The target is a BrnT family toxin from Pseudomonadota, the toxic partner of a bacterial toxin-antitoxin pair. Its binding site spans helices, strands and loops and is rich in lysine and arginine, with several glutamates among them.

Target sequence: MDIEFDAGKRSKTLMERGLDFAHANEIFAGRHFTAEDAHENYSELRYITAGKLNDRMVIIVWTPRGKTRRIISMRKANERERKRYSERLD

Starting design, a minibinder of 93 residues: RARSVTLDTDIGTLDLEFRDDVVRVRYVSSARTLDRTFTLDAALRAALFAEGLDGDLDEGNVQVEFLTPDTVAVYVEDYALDDYVRQELDLSQ

In silico complex, binder last:
């Protein structure tokens, strides 16, 4: 499944958080857990995926776009998220 | 109303309490204790209002990390902008 994203947001996130949207398929190819994003103010359906990149738990927000996944954000999991998802991913 | 984010590390506990246009930062470790209040950048405050005024702050929407021993970065997801907003807090003052 192909990945797409905003190039400016990719660059900002890579520079400030050390995470590259272009590597999102590594997260989807490994053990991961996806849930629907429950924020009510979205105009489109969004998903939150917890997975691993280089042995770190990361959180991806994305939306399907035809045959691709559009990556909206990527960040490190916080402690609560690590506890919540660790049994599913470890 | 006030909302908190806590980061536990091997050497100490960092607590950020967000209220109105400020953040109160408390850090307790064996080497230091800190209780400081910082004014939030307008963009960060706006992102917090977008999330917190509709209900409770989602712990996943606010991230806190040490950039250096004296600098903390606060990230707030801004769903209206499809992006995040970032503010650095200088604990050395």
């Amino acid at each position: 499944m192909d990945i797409e994203f905003d190039a400016g947001k990719r660059s900002k996130t890579l520079m400030e958080r050390g995470l590259d949207f272009a590597h999102a398929n590594e997260i989807f190819a490994g053990r991961h857990f996806t849930a629907e994003d429950a924020h009510e103010n979205y105009s489109e359906l969004r998903y939150i995926t917890a997975g691993k990149l280089n042995d770190r738990m990361v959180i991806i927000v994305w939306t399907p776009r035809g045959k691709t996944r559009r990556i909206i954000s990527m960040r490190k999991a916080n402690e609560r998220e690590r506890k919540r998802y660790s049994e599913r991913l470890d | 109303r006030a909302r908190s984010v806590t980061l536990d590390t091997d050497i100490g506990t960092l607590d950020l309490e967000f209220r109105d246009d400020v953040v109160r930062v408390r850090y307790v470790s064996s080497a230091r204790t800190l209780d400081r209040t910082f004014t939030l950048d307008a963009a960060l405050r706006a992102a917090l209002f977008a999330e917190g005024l509709d209900g409770d702050l989602d712990e996943g929407n606010v991230q806190v990390e040490f950039l250096t021993p004296d600098t903390v970065a606060v990230y707030v997801e801004d769903y209206a902008l499809d992006d995040y907003v970032r503010q650095e807090l200088d604990l050395s003052q």

At the outset, the binder strand carrying D82 to R86 lies against target helix residues K9, K12, E16 and R17, while binder E59, G60 and Q63 meet the target stretch from R75 to R80. All structures and effects on binding described here are computed, not measured.

## Variant 1: Y84->F

Y84->F is predicted to make binding much weaker than in the starting design. Binder Y84 rests against target K12, E16 and R17 and forms hydrogen bonds with K12 and E16. Phenylalanine keeps the ring and drops the hydroxyl, but the variant cannot be placed reliably on the target, so the cause of the loss is uncertain. The starting design stays.

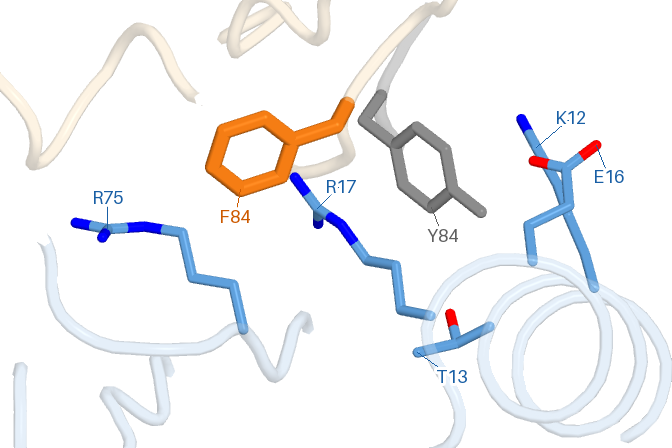
Y84->F laid onto the earlier pose, with the old side chain gray, the new one orange, and target residues including K12, E16 and R17 blue. In every panel, a dashed line is a polar contact in that particular model; only those that persist from model to model count as bonds in the text.

## Variant 2: E59->W

Modeled here is E59->W, which appears to leave binding about the same. In a binder loop, E59 forms a salt bridge with target R80, whereas tryptophan leans on target Y85. The new packing may offset the lost charge pair. The mutation is not kept.

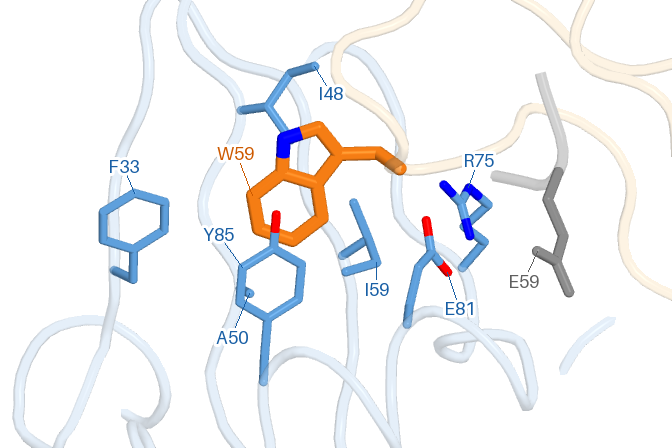
E59->W, with the old binder laid onto the new pose, near target F33, R75 and Y85.

## Variant 3: R86->E

Against the best design so far, R86->E is predicted to give a far poorer binder. Binder R86 lies against target E16, and with glutamate there no dependable complex emerges. Repulsion between neighboring carboxylates is a plausible reason, and arginine stays.

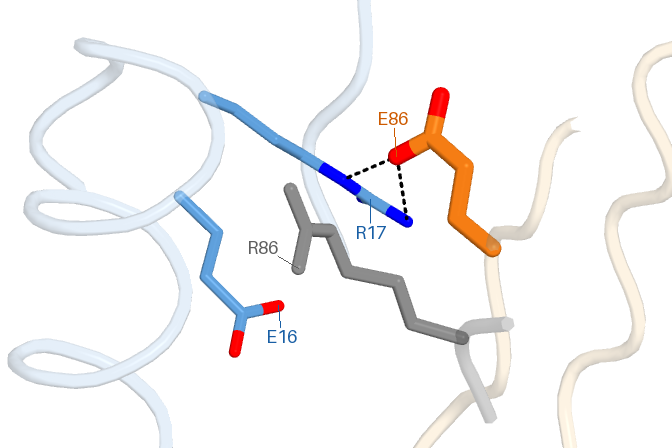
R86->E beside target E16 and R17.

## Variant 4: D56->S

The predicted effect of D56->S on binding is an improvement. On its binder strand, D56 has no stable target contact, and serine only grazes target R82. The binder shifts, however: its Q63 gains a hydrogen bond to the backbone of target K76, its E59 loses the salt bridge to target R80, and its G60 and Q63 let go of target R75. The gain may come from this repositioning. S56 is carried forward.

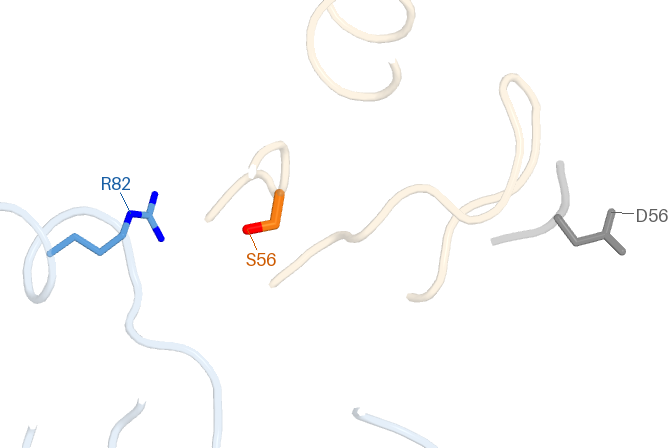
D56->S near target R82, with the old binder laid onto the new pose.

## Variant 5: Y75->F

For Y75->F, predicted binding moves neither up nor down. Binder Y75 donates a hydrogen bond to the backbone of target E16 and touches target R17; phenylalanine lies against both. The ring seems sufficient at this strand position, but with nothing gained, tyrosine stays.

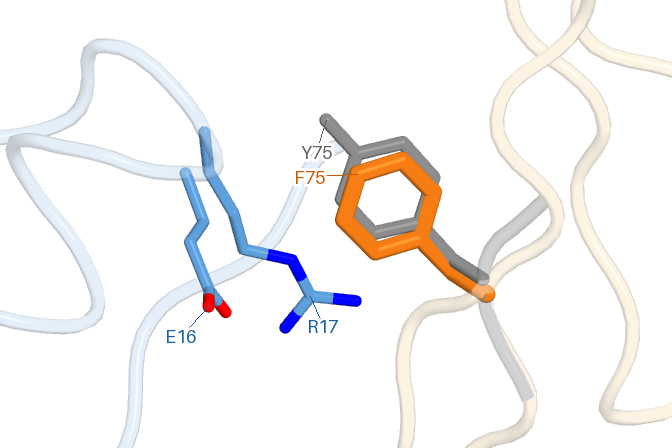
Y75->F beside target E16 and R17.

## Variant 6: Y84->Q

With Y84->Q, computed binding comes out far weaker than for the best design so far, and no reliable placement is found. Glutamine can form hydrogen bonds, but it lacks the broad face that binder Y84 presents to target K12, E16 and R17, which may be what matters. The mutation is dropped.

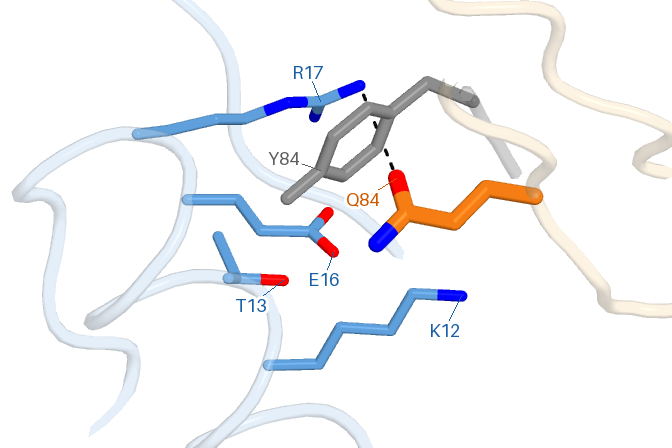
Y84->Q among target K12, T13, E16 and R17.

## Variant 7: D82->W

D82->W makes predicted binding much weaker. Binder D82 forms a salt bridge with target R46, sits against target I72 and hydrogen-bonds through its backbone to target K9. Tryptophan removes the charge and adds considerable bulk, either of which could explain why the variant has no settled position on the target. Aspartate stays.

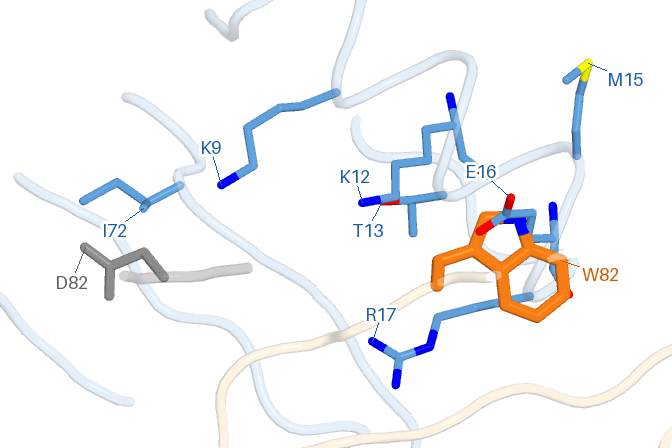
D82->W laid onto the earlier pose, with target K9, K12 and I72 among the residues shown.

## Variant 8: L53->N

The model of L53->N suggests impaired binding. The backbone of binder loop residue L53 hydrogen-bonds to target K76, while asparagine makes no lasting contact. The binder moves, separating its Q63 from the target K76 backbone and its E77 from target R75. Since the original bond uses the backbone, the side chain probably acts indirectly, through the shape of the loop. Leucine is retained.

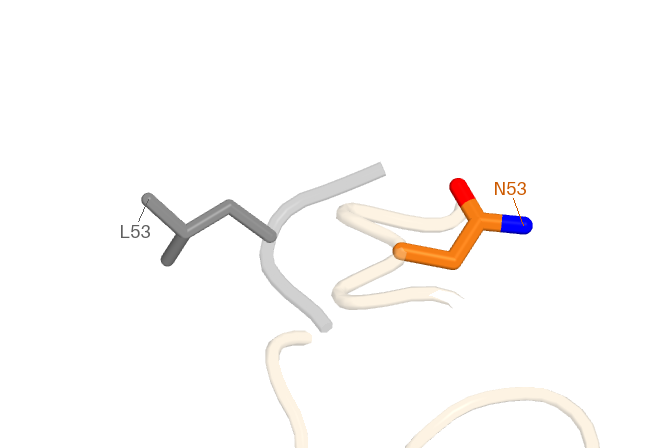
L53->N, with the old binder laid onto the new pose and no target residue close enough to draw.

## Variant 9: Y84->K

Compared with the best design so far, Y84->K is expected to yield a much poorer binder. Lysine replaces the binder's ring with a flexible, positive chain where target K12 and R17 flank E16, and the resulting complex is uncertain. Lost packing, perhaps compounded by repulsion, would fit the similar result with glutamine. The mutation is set aside.

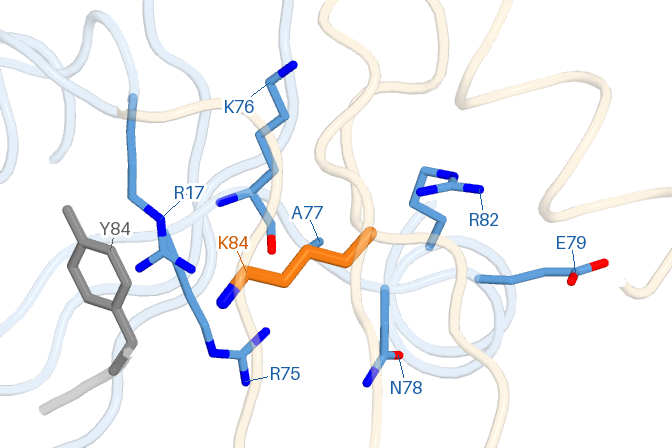
Y84->K laid onto the earlier pose, with target residues including R17, R75 and K76.

## Variant 10: E77->W

The computed effect of E77->W is a large reduction in binding. Binder E77 pairs with the charge of target R17, whereas tryptophan only lies against target R17, S73 and R75. The binder shifts, gaining salt bridges from its E59 to target R56 and from its D83 to target R17. Meanwhile its Y75 leaves target E16 and R17, and its Q63 loses target K76. The new pairs apparently cannot replace the original arrangement, and E77 stays.

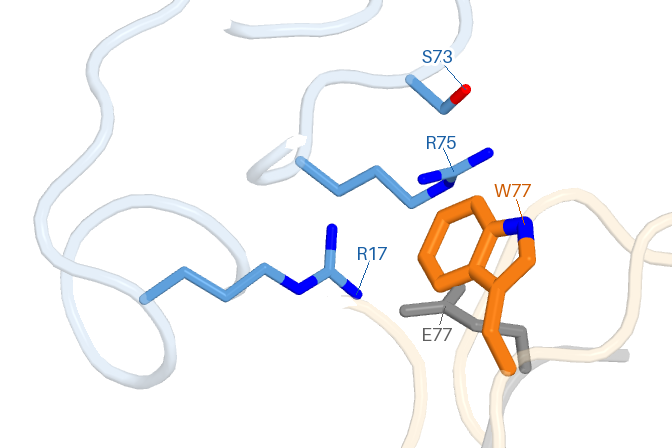
E77->W against target R17, S73 and R75.

## Variant 11: Y79->F

For Y79->F, the predicted direction of binding is downward. In this pose, either ring in the binder loop only brushes target R75. Binder Q63 loses its hydrogen bond to the target K76 backbone, but the local contacts do not explain the decline. Tyrosine is kept.

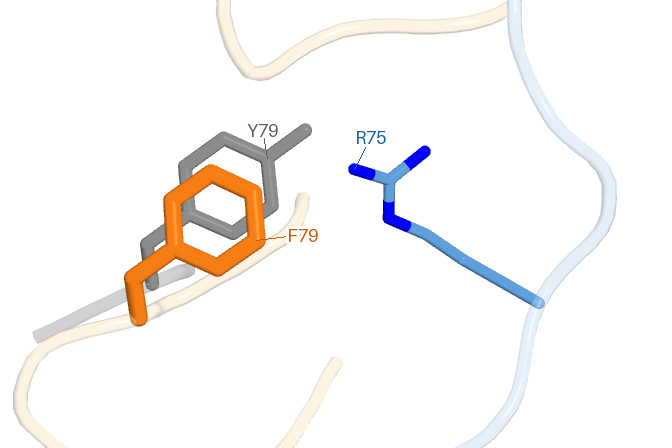
Y79->F near target R75.

## Variant 12: Y84->F

With Y84->F, now made alongside S56, modeled binding comes out stronger than for the best design so far. Binder F84 gives up the hydrogen bond to target E16, keeps its backbone bond to target K12, and adds target T13 to its packing against K12, E16 and R17. Binder Y79 also reaches target E40, and binder R86 bonds to the target E16 backbone.

The same mutation fares very badly in the starting design, so its value seems to depend on the pose that accompanies S56. F84 is carried forward.

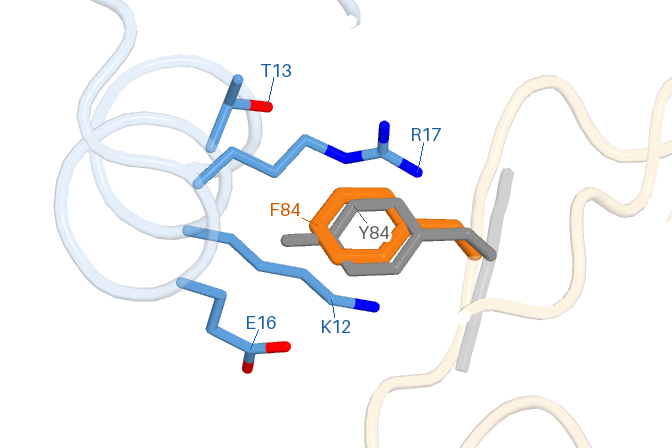
Y84->F among target K12, T13, E16 and R17.

## Variant 13: T9->S + D54->V

T9->S + D54->V is predicted to make binding stronger. Binder position 9 has no persistent target contact before or after. Binder D54 has a salt bridge to target K76 and a backbone bond to target R82; valine instead nestles against target K76 and N78 and forms a backbone-to-backbone hydrogen bond with target E79.

Binder S56 now engages target N78 and R80, and binder Q63 bonds to N78, while binder D58, Y75 and A80 each give up a contact. Valine is the likelier contributor, though the mutations are not tested separately. Both are carried forward.

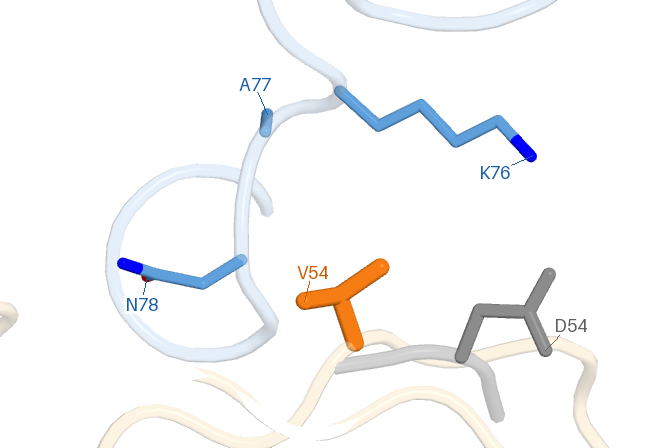
D54->V beside target K76, A77 and N78.

## Variant 14: V54->T

Modeled next is V54->T, which appears to impair binding severely. Threonine has nearly the shape of valine, with a hydroxyl replacing a methyl, yet it loses the contacts with target K76, N78 and E79 and merely skims target R82. Binder S56 and Q63 lose their new contacts too, although binder D58 and Y75 regain some. A nonpolar side chain may be needed to seat this loop, and valine stays.

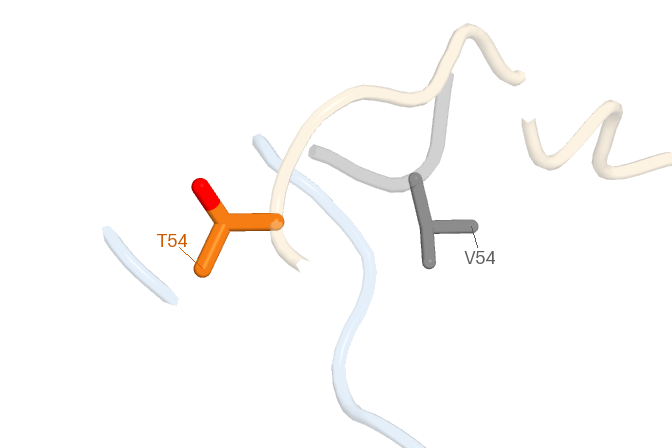
V54->T, with the old binder laid onto the new pose and no target residue within drawing range.

## Variant 15: E77->R + D83->N

Against the best design so far, E77->R + D83->N is predicted to leave a far poorer binder, with no trustworthy placement. Binder E77 and D83 form salt bridges with target R17 and K12, respectively. Reversing one charge and neutralizing the other probably spoils the match to this basic helix, though neither mutation can be singled out. Both are discarded.

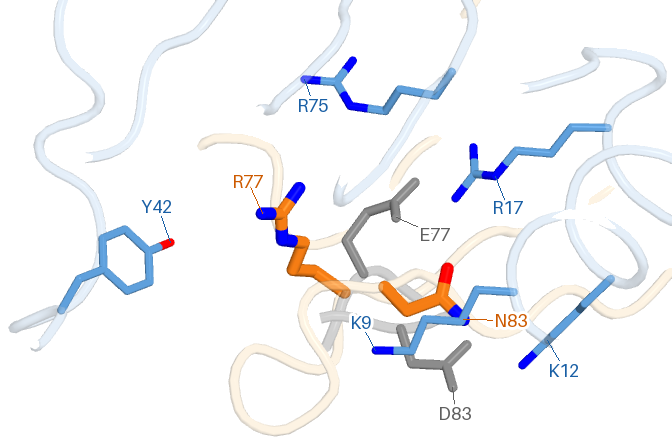
E77->R + D83->N laid onto the earlier pose, near target K9, K12 and R17.

## Variant 16: F84->Y

The effect of F84->Y on predicted binding is a reduction. The restored hydroxyl bonds to target E16 again, but the ring loses target T13. Hydrogen bonds from binder S56 to target R80 and from the binder L81 backbone to target K9 also disappear. In this setting the fit of the ring seems worth more than the added polar bond, and F84 stays.

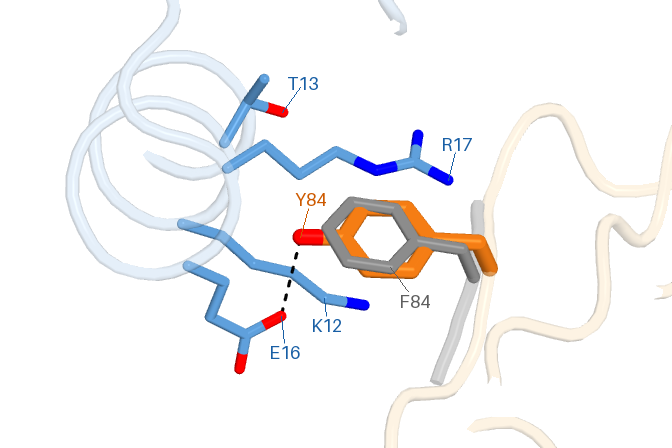
F84->Y among target K12, T13, E16 and R17.

## Variant 17: Y79->I

Y79->I sends predicted binding sharply downward. Binder Y79 now rests on target H39, which isoleucine hardly reaches. The binder shifts, its S56 losing the bond to target R80 and its L81 the bond to target K9. Together with the earlier phenylalanine result, this suggests that both ring and hydroxyl help position the loop. Tyrosine remains.

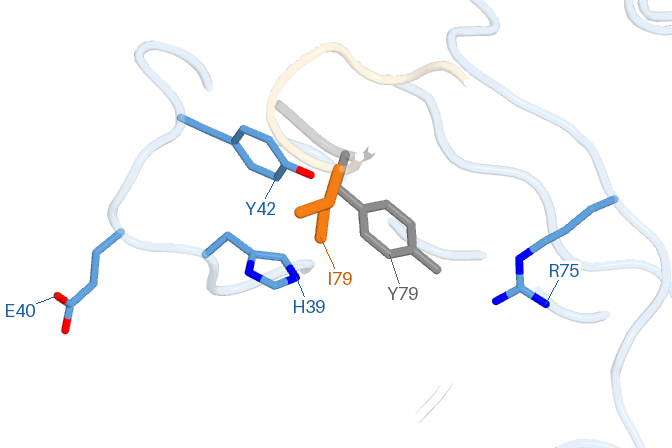
Y79->I near target H39, E40, Y42 and R75.

## Variant 18: D82->F + F84->L

With D82->F + F84->L, computed binding comes out far weaker, and the bound arrangement is unresolved. The binder loses both the charge that pairs with target R46 and the ring that covers target K12, T13, E16 and R17. Earlier variants suggest that either loss could be costly, but their shares are unknown. Neither mutation is kept.

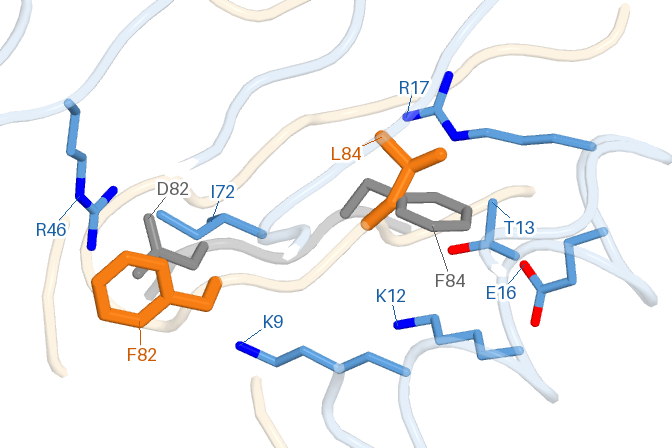
D82->F + F84->L laid onto the earlier pose, with target residues including K12, E16, R46 and I72.

## Variant 19: S56->E

S56->E makes predicted binding essentially no different. Binder S56 touches target N78 and hydrogen-bonds to target R80; glutamate keeps the first contact and turns the second into a salt bridge. The cost of desolvating and ordering a longer, charged side chain may cancel the attraction. Serine stays.

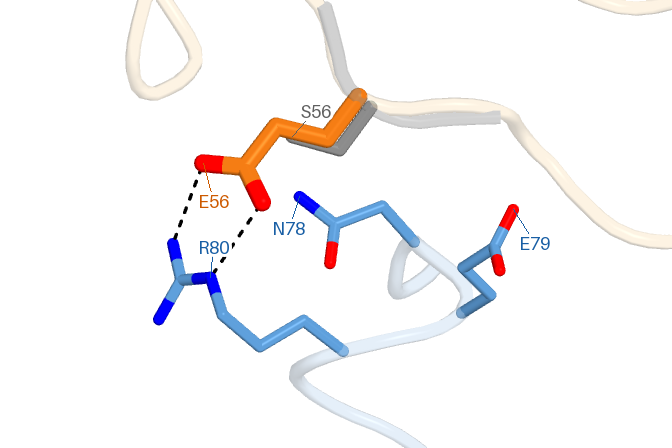
S56->E beside target N78, E79 and R80.

## What the target favors

The best design overall is variant 13, which carries T9->S + D54->V + D56->S + Y84->F. It is predicted to bind far better than the starting design, and its interface is modeled with confidence.

Final sequence: RARSVTLDSDIGTLDLEFRDDVVRVRYVSSARTLDRTFTLDAALRAALFAEGLVGSLDEGNVQVEFLTPDTVAVYVEDYALDDFVRQELDLSQ

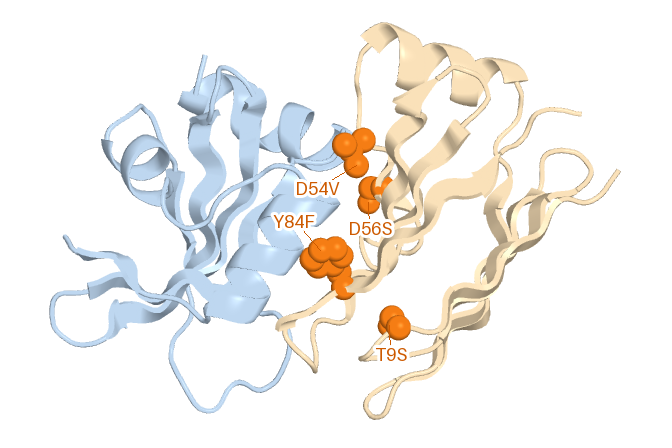
The whole final complex, with the target pale blue, the binder pale orange and the side chains that differ from the start as orange spheres.

The predictions favor a binder that meets the target's basic residues with acidic ones: binder E77 opposite target R17, D82 opposite target R46, and D83 opposite target K12, although D83 is never varied alone. Beside these, binder position 84 calls for an aromatic ring across target K12, T13, E16 and R17, preferably phenylalanine once S56 is present. Binder R86 suits target E16, and binder position 79 does best with tyrosine, next to target H39.

Along target K76 to R82, the models favor nonpolar L53 and V54 in the binder loop, followed by serine or glutamate at binder position 56. Binder position 75 accepts tyrosine or phenylalanine, and position 59 tolerates tryptophan in the starting design.

The changes to avoid, by these predictions, are bulky aromatics in place of the acids at binder positions 77 and 82, a negative charge at 86, loss of the ring at 79 or 84, and polar replacements at 53 or 54. An added hydrogen bond or salt bridge is expected to help only when the surrounding fit holds.